User: How does a nanobody grip a site where aliphatic and aromatic side chains lie among acidic and other polar groups? It has to cover the greasy surface without burying charges that have no partner. The target is DNA-damage-inducible protein I, and these are the sequences.

Target: MRINITLDKEQKLGQQIIDAFQNEITHRVQCVFPATKVNVKKGSMTGVEAIGFDKEADRETLGSILQEIWEDDSWR

Starting nanobody: QLQLVESGGGLVQAGGSMRLSCAASGSTRPMVTGWHRQAPGKQRELVAAIFGRVTHSDDSVKGRFTISRDNTKNTVYLQMNSLKVEDTAVYYCARASSWTLHWDYWGQGTQVTVSS

Computed backbone of the complex, before any changes:
Amino acid sequence: MRINITLDKEQKLGQQIIDAFQNEITHRVQCVFPATKVNVKKGSMTGVEAIGFDKEADRETLGSILQEIWEDDSWR
Amino acid sequence: QLQLVESGGGLVQAGGSMRLSCAASGSTRPMVTGWHRQAPGKQRELVAAIFGRVTHSDDSVKGRFTISRDNTKNTVYLQMNSLKVEDTAVYYCARASSWTLHWDYWGQGTQVTVSS
Repeated sequence: MRINITLDKEQKLGQQIIDAFQNEITHRVQCVFPATKVNVKKGSMTGVEAIGFDKEADRETLGSILQEIWEDDSWR
Repeated sequence: QLQLVESGGGLVQAGGSMRLSCAASGSTRPMVTGWHRQAPGKQRELVAAIFGRVTHSDDSVKGRFTISRDNTKNTVYLQMNSLKVEDTAVYYCARASSWTLHWDYWGQGTQVTVSS
């Protein structure tokens, strides 16, 4: 299982913000999906891509984790 | 519908200071706020960003510009010190409102002109 944070050159959010987000995703996702790797890469379209989350329940769980991270102010 | 209003721009001499404000109405959701600038004939570039307590500044403005926020007013500030002629640009605030990381709300821009 992998999560890719892709940034295009016009959708920069700032390195410190992306580093903090990557770290929090890694910690929280690995609590539920221990083997998951979280990468930041450059690409043509900004976004978050989940690879190997084939079960619908796993995709729903991942979506909930990402939303909870975004809403939580403890790490930012 | 989220609306962003920039203010505080204008004319300033080199070495001077200026504070830009980005006031938001219509949402209390967590968002990344970024100040961008575009000089004539140049690409728009991110100058500084804030999400919660985490901040970022571009190397070209580090030590001179400070981004901060006032949650009670839903307002983000860009304090610009030691201004240089090359800081002359239209400054835009933008918000990324979700973990998809897109800048999905933009202000109309405020002109900052630094004279020698």

Expert: Every structure described here, and every gain or loss, is a computational estimate rather than a measurement. In the starting model, binder Val32, Phe51 and Leu101 share a hydrophobic patch formed by target Leu13, Ile17, Phe21 and Trp70. Binder Trp99 in CDR3 lies against target Val48, Leu66, Gln67 and Trp70, while CDR2 reaches the helix that carries target Gln16 and Ala20. Numbering is sequential along each chain and follows no antibody scheme.

User: What does F51Y+V54N+H56S do to the starting design?

Expert: The predicted effect is negative. All three positions are in CDR2. Binder Phe51 originally touches target Ile17, Trp70, Trp75 and Arg76, binder Val54 rests on the helix, and binder His56 hydrogen-bonds near its start. The variant has no reliable pose. Added polarity may weaken the hydrophobic contact, but no single mutation can be blamed. The start remains the baseline, the design on which the next variant is built.

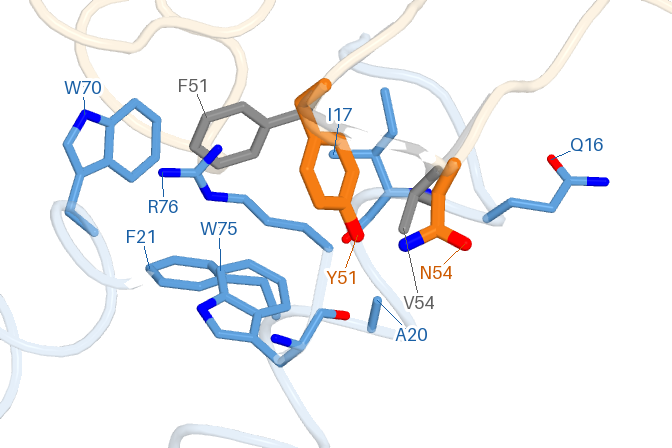
F51Y and V54N laid onto the earlier pose, with old side chains in gray, new ones in orange and target residues, including Ile17, Trp70 and Arg76, in blue. In every panel, a dashed line is a polar contact in that particular model; only those that persist from model to model count as bonds in the text.

User: And F51W+V54T+W99F?

Expert: This variant ranks lower than the baseline. It enlarges the ring at binder position 51, adds a hydroxyl at 54 and removes the indole of binder Trp99, a residue that hydrogen-bonds to target Gln67. The new contacts are uncertain, and the three effects cannot be separated.

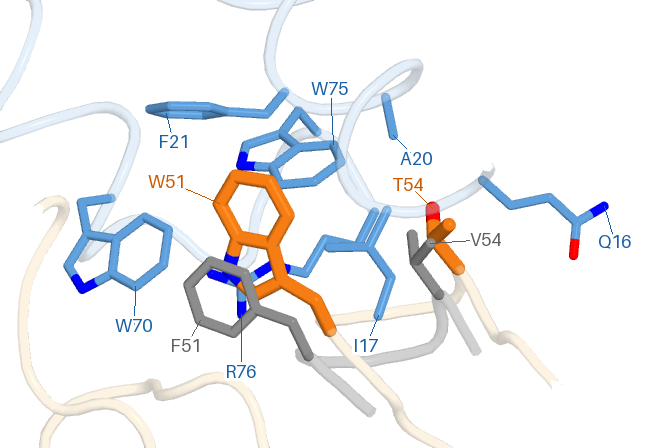
F51W and V54T beside target Ile17, Ala20, Trp70 and Trp75.

User: What about A96W in CDR3?

Expert: It is predicted to impair binding. Binder Ala96 only grazes target Leu13 and Trp70. Tryptophan could in principle cover more of them, but the variant cannot be placed with confidence, so perhaps there is too little room for an indole.

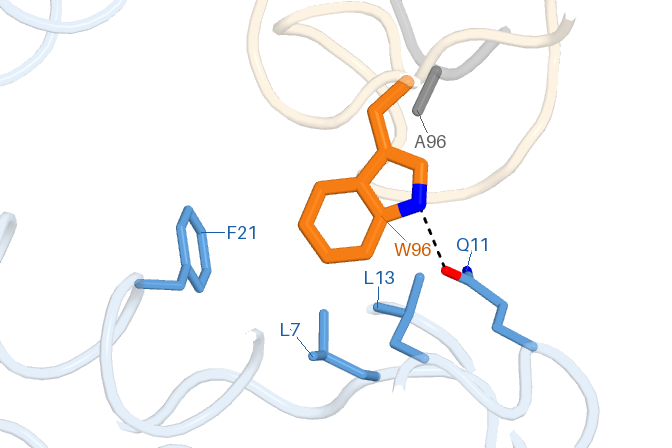
A96W with target Leu7, Gln11, Leu13 and Phe21.

User: How does H56L fare?

Expert: It scores far below the baseline. Binder His56 sits against target Gly14 and hydrogen-bonds to target Gln16 and the backbone of Gln15. A leucine side chain cannot make those bonds, which plausibly explains the loss, although there is no dependable pose to confirm it.

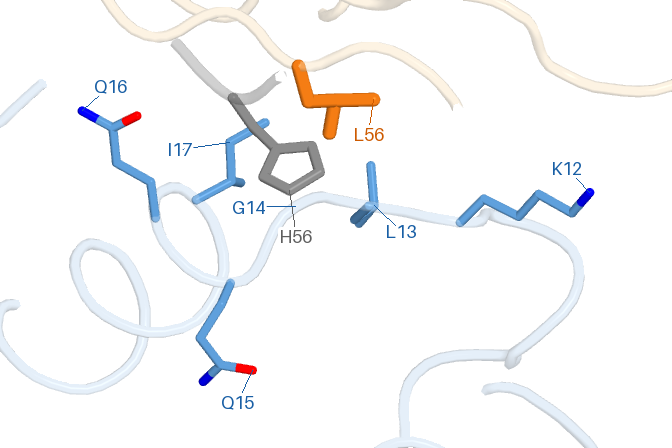
H56L beside target Gly14, Gln15 and Gln16.

User: What happens with F51Y alone?

Expert: The modelled interface deteriorates. In the starting pose, binder Phe51 lies among target Ile17, Trp70 and Trp75, where an added hydroxyl might lose its water without finding a partner. That is an inference, since the tyrosine's position is unresolved.

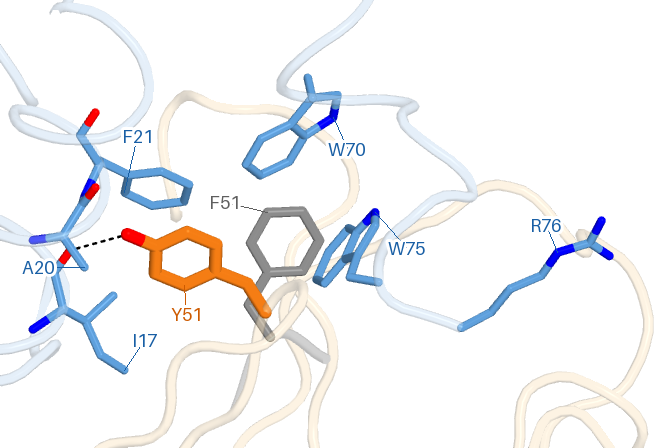
F51Y among target Ile17, Trp70, Trp75 and Arg76.

User: And V54A?

Expert: The predicted effect is strongly negative. Binder Val54 contacts target Gln16, Ile17, Ala20 and Arg76, and alanine has two fewer carbons with which to reach them. No clear pose emerges, which suggests that the starting arrangement depends on this packing.

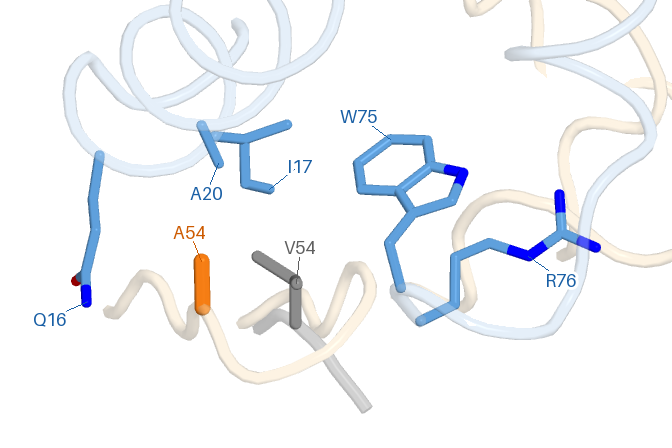
V54A near target Gln16, Ile17, Ala20 and Arg76.

User: What does F51E do?

Expert: It ranks far lower than the baseline. The binder loses the ring that lies against target Ile17, Trp70 and Trp75, and its placement becomes uncertain. Burying a carboxylate is costly, which may be why glutamate fares worse here than tyrosine, even with target Arg76 nearby.

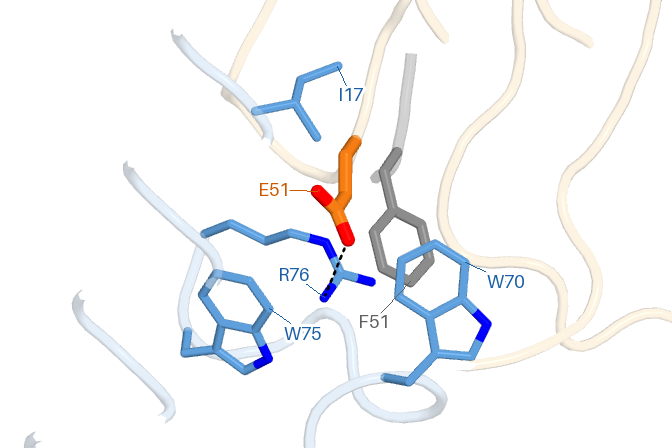
F51E with target Ile17, Trp70, Trp75 and Arg76.

User: How about H56T?

Expert: It is predicted to impair binding severely, and it yields no trustworthy pose. Threonine can form hydrogen bonds, but it is short and branched and may not reach target Gln15 and Gln16 as histidine does. Polarity alone seems insufficient to replace binder His56 in this background.

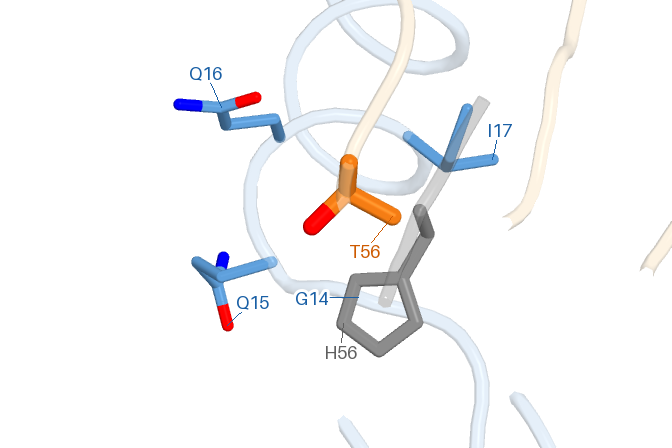
H56T beside target Gly14, Gln15, Gln16 and Ile17.

User: And the neighbouring mutation, T55Y?

Expert: That variant scores far below the baseline, which is still the starting design. Binder Thr55 in CDR2 only brushes target Gln16, and the tyrosine has no settled position, so the contacts do not explain a loss this large.

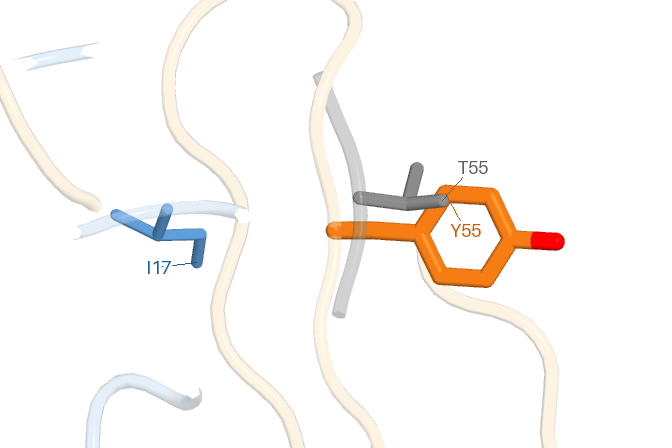
T55Y with target Ile17.

User: What comes of M31H+V54A+H56D?

Expert: The modelled interface improves, and this variant becomes the baseline. In CDR1, binder His31 only skims target Trp70, as methionine does. Binder Ala54 keeps faint contact with the helix, and binder Asp56 stays against target Gly14 without histidine's hydrogen bonds.

The pose also shifts. Binder Ala49 now meets target Ile17, and binder Phe51 gains target Ala20 and Phe21 while leaving Arg76. Target Trp70 loses its packing with binder Val32 and its hydrogen bond to the backbone of binder Pro30. Since V54A alone is strongly unfavourable, its effect evidently depends on its companions. Smaller side chains may let CDR2 settle differently on the helix, but the credit belongs to the combination.

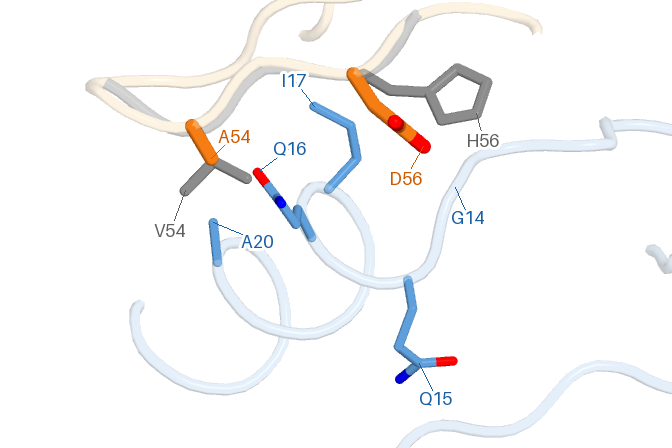
V54A and H56D, with the old binder laid onto the new pose, near target Gly14, Gln16, Ile17 and Ala20.

User: What does S97H do on that background?

Expert: It ranks lower and is not kept. Binder Ser97 in CDR3 lightly touches target Trp70 and Asp72. Histidine makes fuller contact with that tryptophan, and binder His102 gains contact with target Gln11. These additions do not account for the decline, and they show that more contact need not mean a better design.

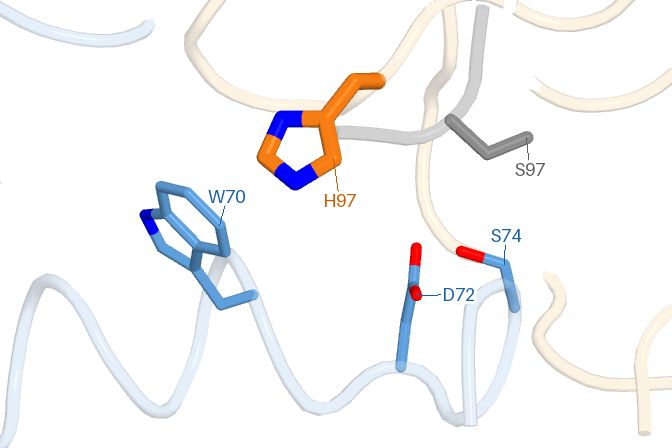
S97H beside target Trp70, Asp72 and Ser74.

User: And F51Y on the current baseline?

Expert: Here it is predicted to improve binding, and it is carried forward. Like the phenylalanine, binder Tyr51 lies against target Ile17, Ala20, Phe21 and Glu24, but it gives up target Trp70. Elsewhere, binder Trp99 gains a hydrogen bond to target Ser74 and packing against target Trp75.

The same mutation is unfavourable in the starting design. The shifted pose puts the ring near target Glu24, a more polar setting that may accommodate a hydroxyl, although no hydrogen bond from the tyrosine appears.

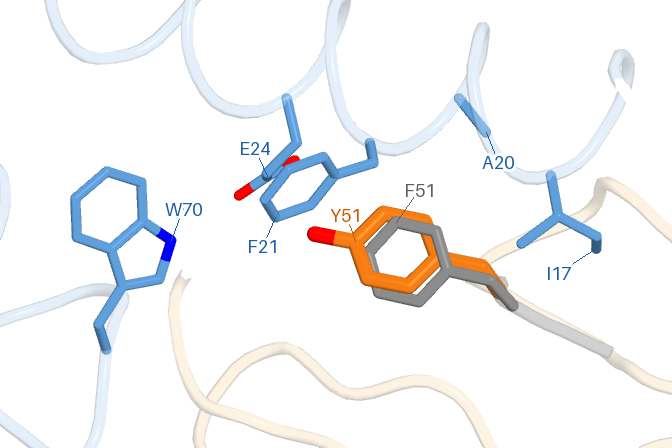
F51Y with target Ile17, Ala20, Phe21, Glu24 and Trp70.

User: What about G52L?

Expert: This variant scores above the baseline and replaces it. Binder Gly52 in CDR2 has no lasting contact with the target, whereas leucine reaches target Glu24. Glutamate has methylene groups beneath its charged tip, so the gain may come from nonpolar contact with them.

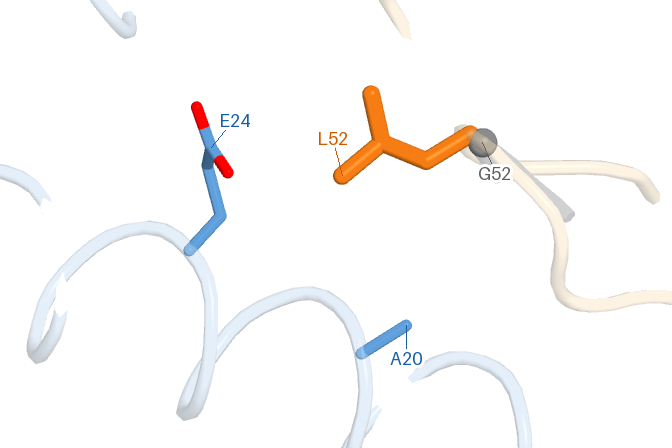
G52L beside target Ala20 and Glu24.

User: How does R29P+Y51F+L101G compare?

Expert: The modelled interface deteriorates sharply. In the baseline, binder Arg29 in CDR1 forms a salt bridge with target Glu71 and a hydrogen bond to the backbone of target Gln67. Binder Leu101 in CDR3 nestles against target Leu7, Leu13 and Phe21. Proline removes the charge, glycine removes the hydrophobic side chain, and phenylalanine removes the hydroxyl at binder position 51. Any of these could contribute, and no convincing pose remains to distinguish them.

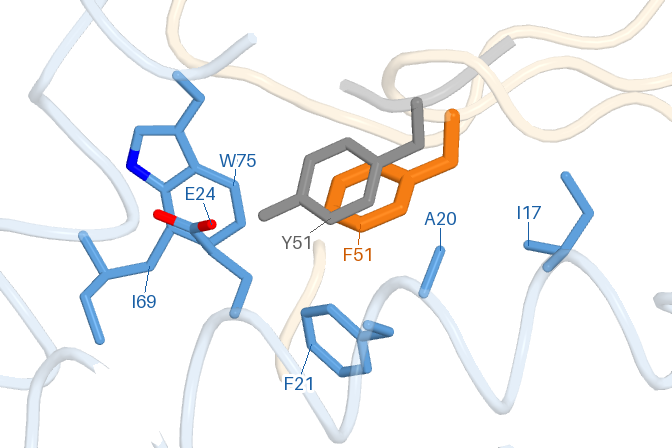
Y51F among target Ile17, Ala20, Phe21 and Glu24.

User: And L101W by itself?

Expert: The predicted effect is strongly negative. Tryptophan keeps leucine's packing partners and the backbone hydrogen bond to target Gln11, and it also reaches target Ile17 and Ile18. Other contacts appear, including a hydrogen bond from binder Asp56 to the backbone of target Gly14.

However, binder Arg29 loses its bond to target Gln67, binder Ala49 leaves target Ile17, and the backbone hydrogen bond between binder Ser97 and target Glu71 disappears. The larger ring may fit only by disturbing the rest of the interface.

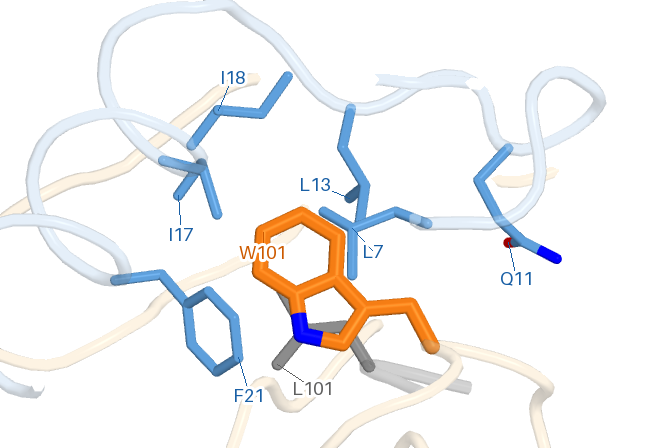
L101W among target Leu7, Leu13, Ile17, Ile18 and Phe21.

User: What does H31V+Y51I+W99E do?

Expert: It ranks far lower than the baseline, with no reliable pose. Binder His31 has no stable target contact to lose, but binder Tyr51 covers the helix. Binder Trp99 lies against target Ile5, Gly47, Val48, Trp70 and Trp75 and hydrogen-bonds to target Asp72 and Ser74. Glutamate there would replace a broad ring with a negative charge near an aspartate. That is a plausible cause, though this variant does not isolate it.

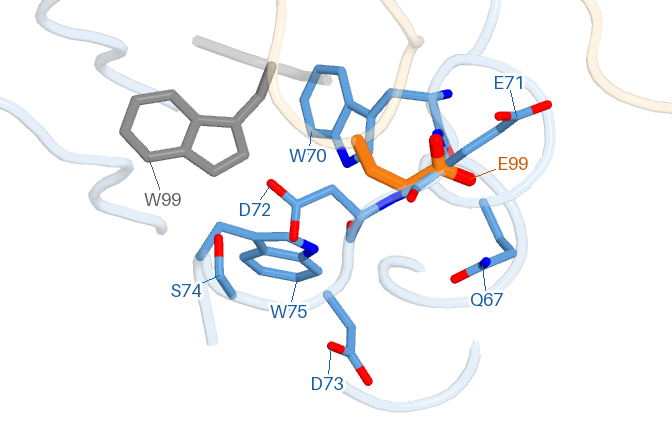
W99E laid onto the earlier pose, near target Trp70, Asp72, Ser74 and Trp75.

User: And V32F+Y51F+A54N?

Expert: The combination is predicted to impair binding greatly, so the baseline stands. Binder Phe32 in CDR1 touches target Leu13 and Ile17, as valine does. Binder Phe51 exchanges target Glu24 for Ile69, and binder Asn54 settles on target Ala20.

The pose moves, giving binder Arg29 a salt bridge with target Asp73 and bringing binder His31 to target Asp72 and Trp75. Meanwhile, binder Ser27 and Ser97 lose their hydrogen bonds to target Glu71, and binder Arg29 loses its bond to target Gln67. The overlap with the losses under L101W suggests that this polar network matters.

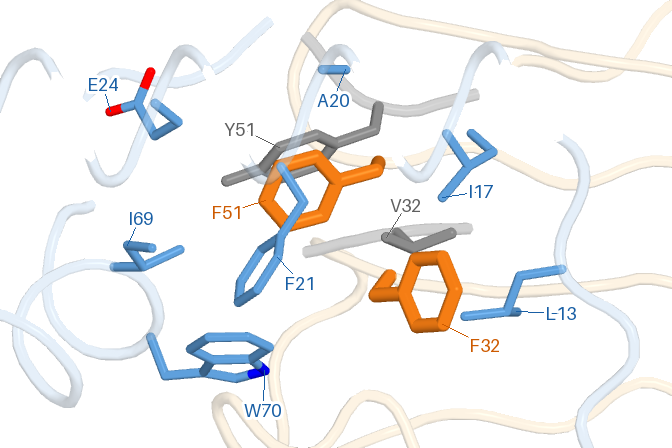
Y51F and V32F with target Leu13, Ile17, Phe21, Glu24 and Ile69.

User: Which design is best overall?

Expert: It is the one carrying M31H+F51Y+G52L+V54A+H56D. It ranks far higher than the start, and its predicted interface is moderately confident.

Final nanobody: QLQLVESGGGLVQAGGSMRLSCAASGSTRPHVTGWHRQAPGKQRELVAAIYLRATDSDDSVKGRFTISRDNTKNTVYLQMNSLKVEDTAVYYCARASSWTLHWDYWGQGTQVTVSS

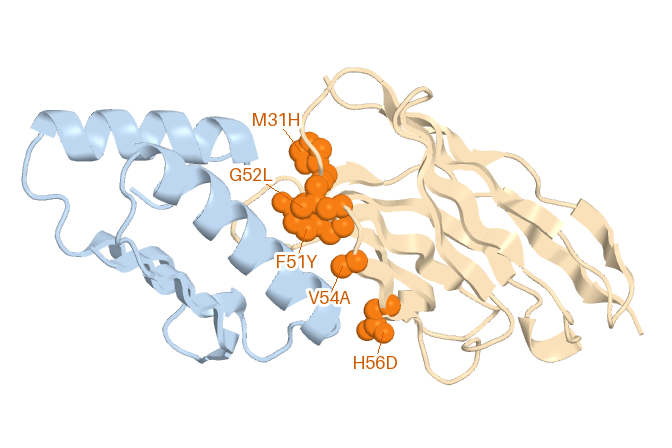
The whole final complex, with the target in pale blue, the binder in pale orange and the side chains that differ from the start as orange spheres.

User: What does this target want from a binder?

Expert: The predictions favor a hydrophobic centre of well-matched size. Binder Leu101 meets target Leu7, Leu13 and Phe21, while binder Val32, Ala49 and Trp103 help cover target Leu13 and Ile17. Binder Trp99 supplies both a broad aromatic surface and hydrogen bonding. Along the target helix, the models prefer binder Tyr51 and Leu52, in the pose reached when His31, Ala54 and Asp56 are introduced together. At the acidic edge, the best model pairs binder Arg29, Ser27 and the Ser97 backbone with target Glu71, and binder Ser98 with target Asp72.

In the backgrounds tested, the predictions disfavor glutamate at binder position 51, bulky rings at 55, 96, 97 and 101, and changes that loosen the bonds to target Gln67 and Glu71. They also favor treating CDR2 as a unit, because a mutation that is unfavourable alone can belong to a better design once its neighbours and the pose change.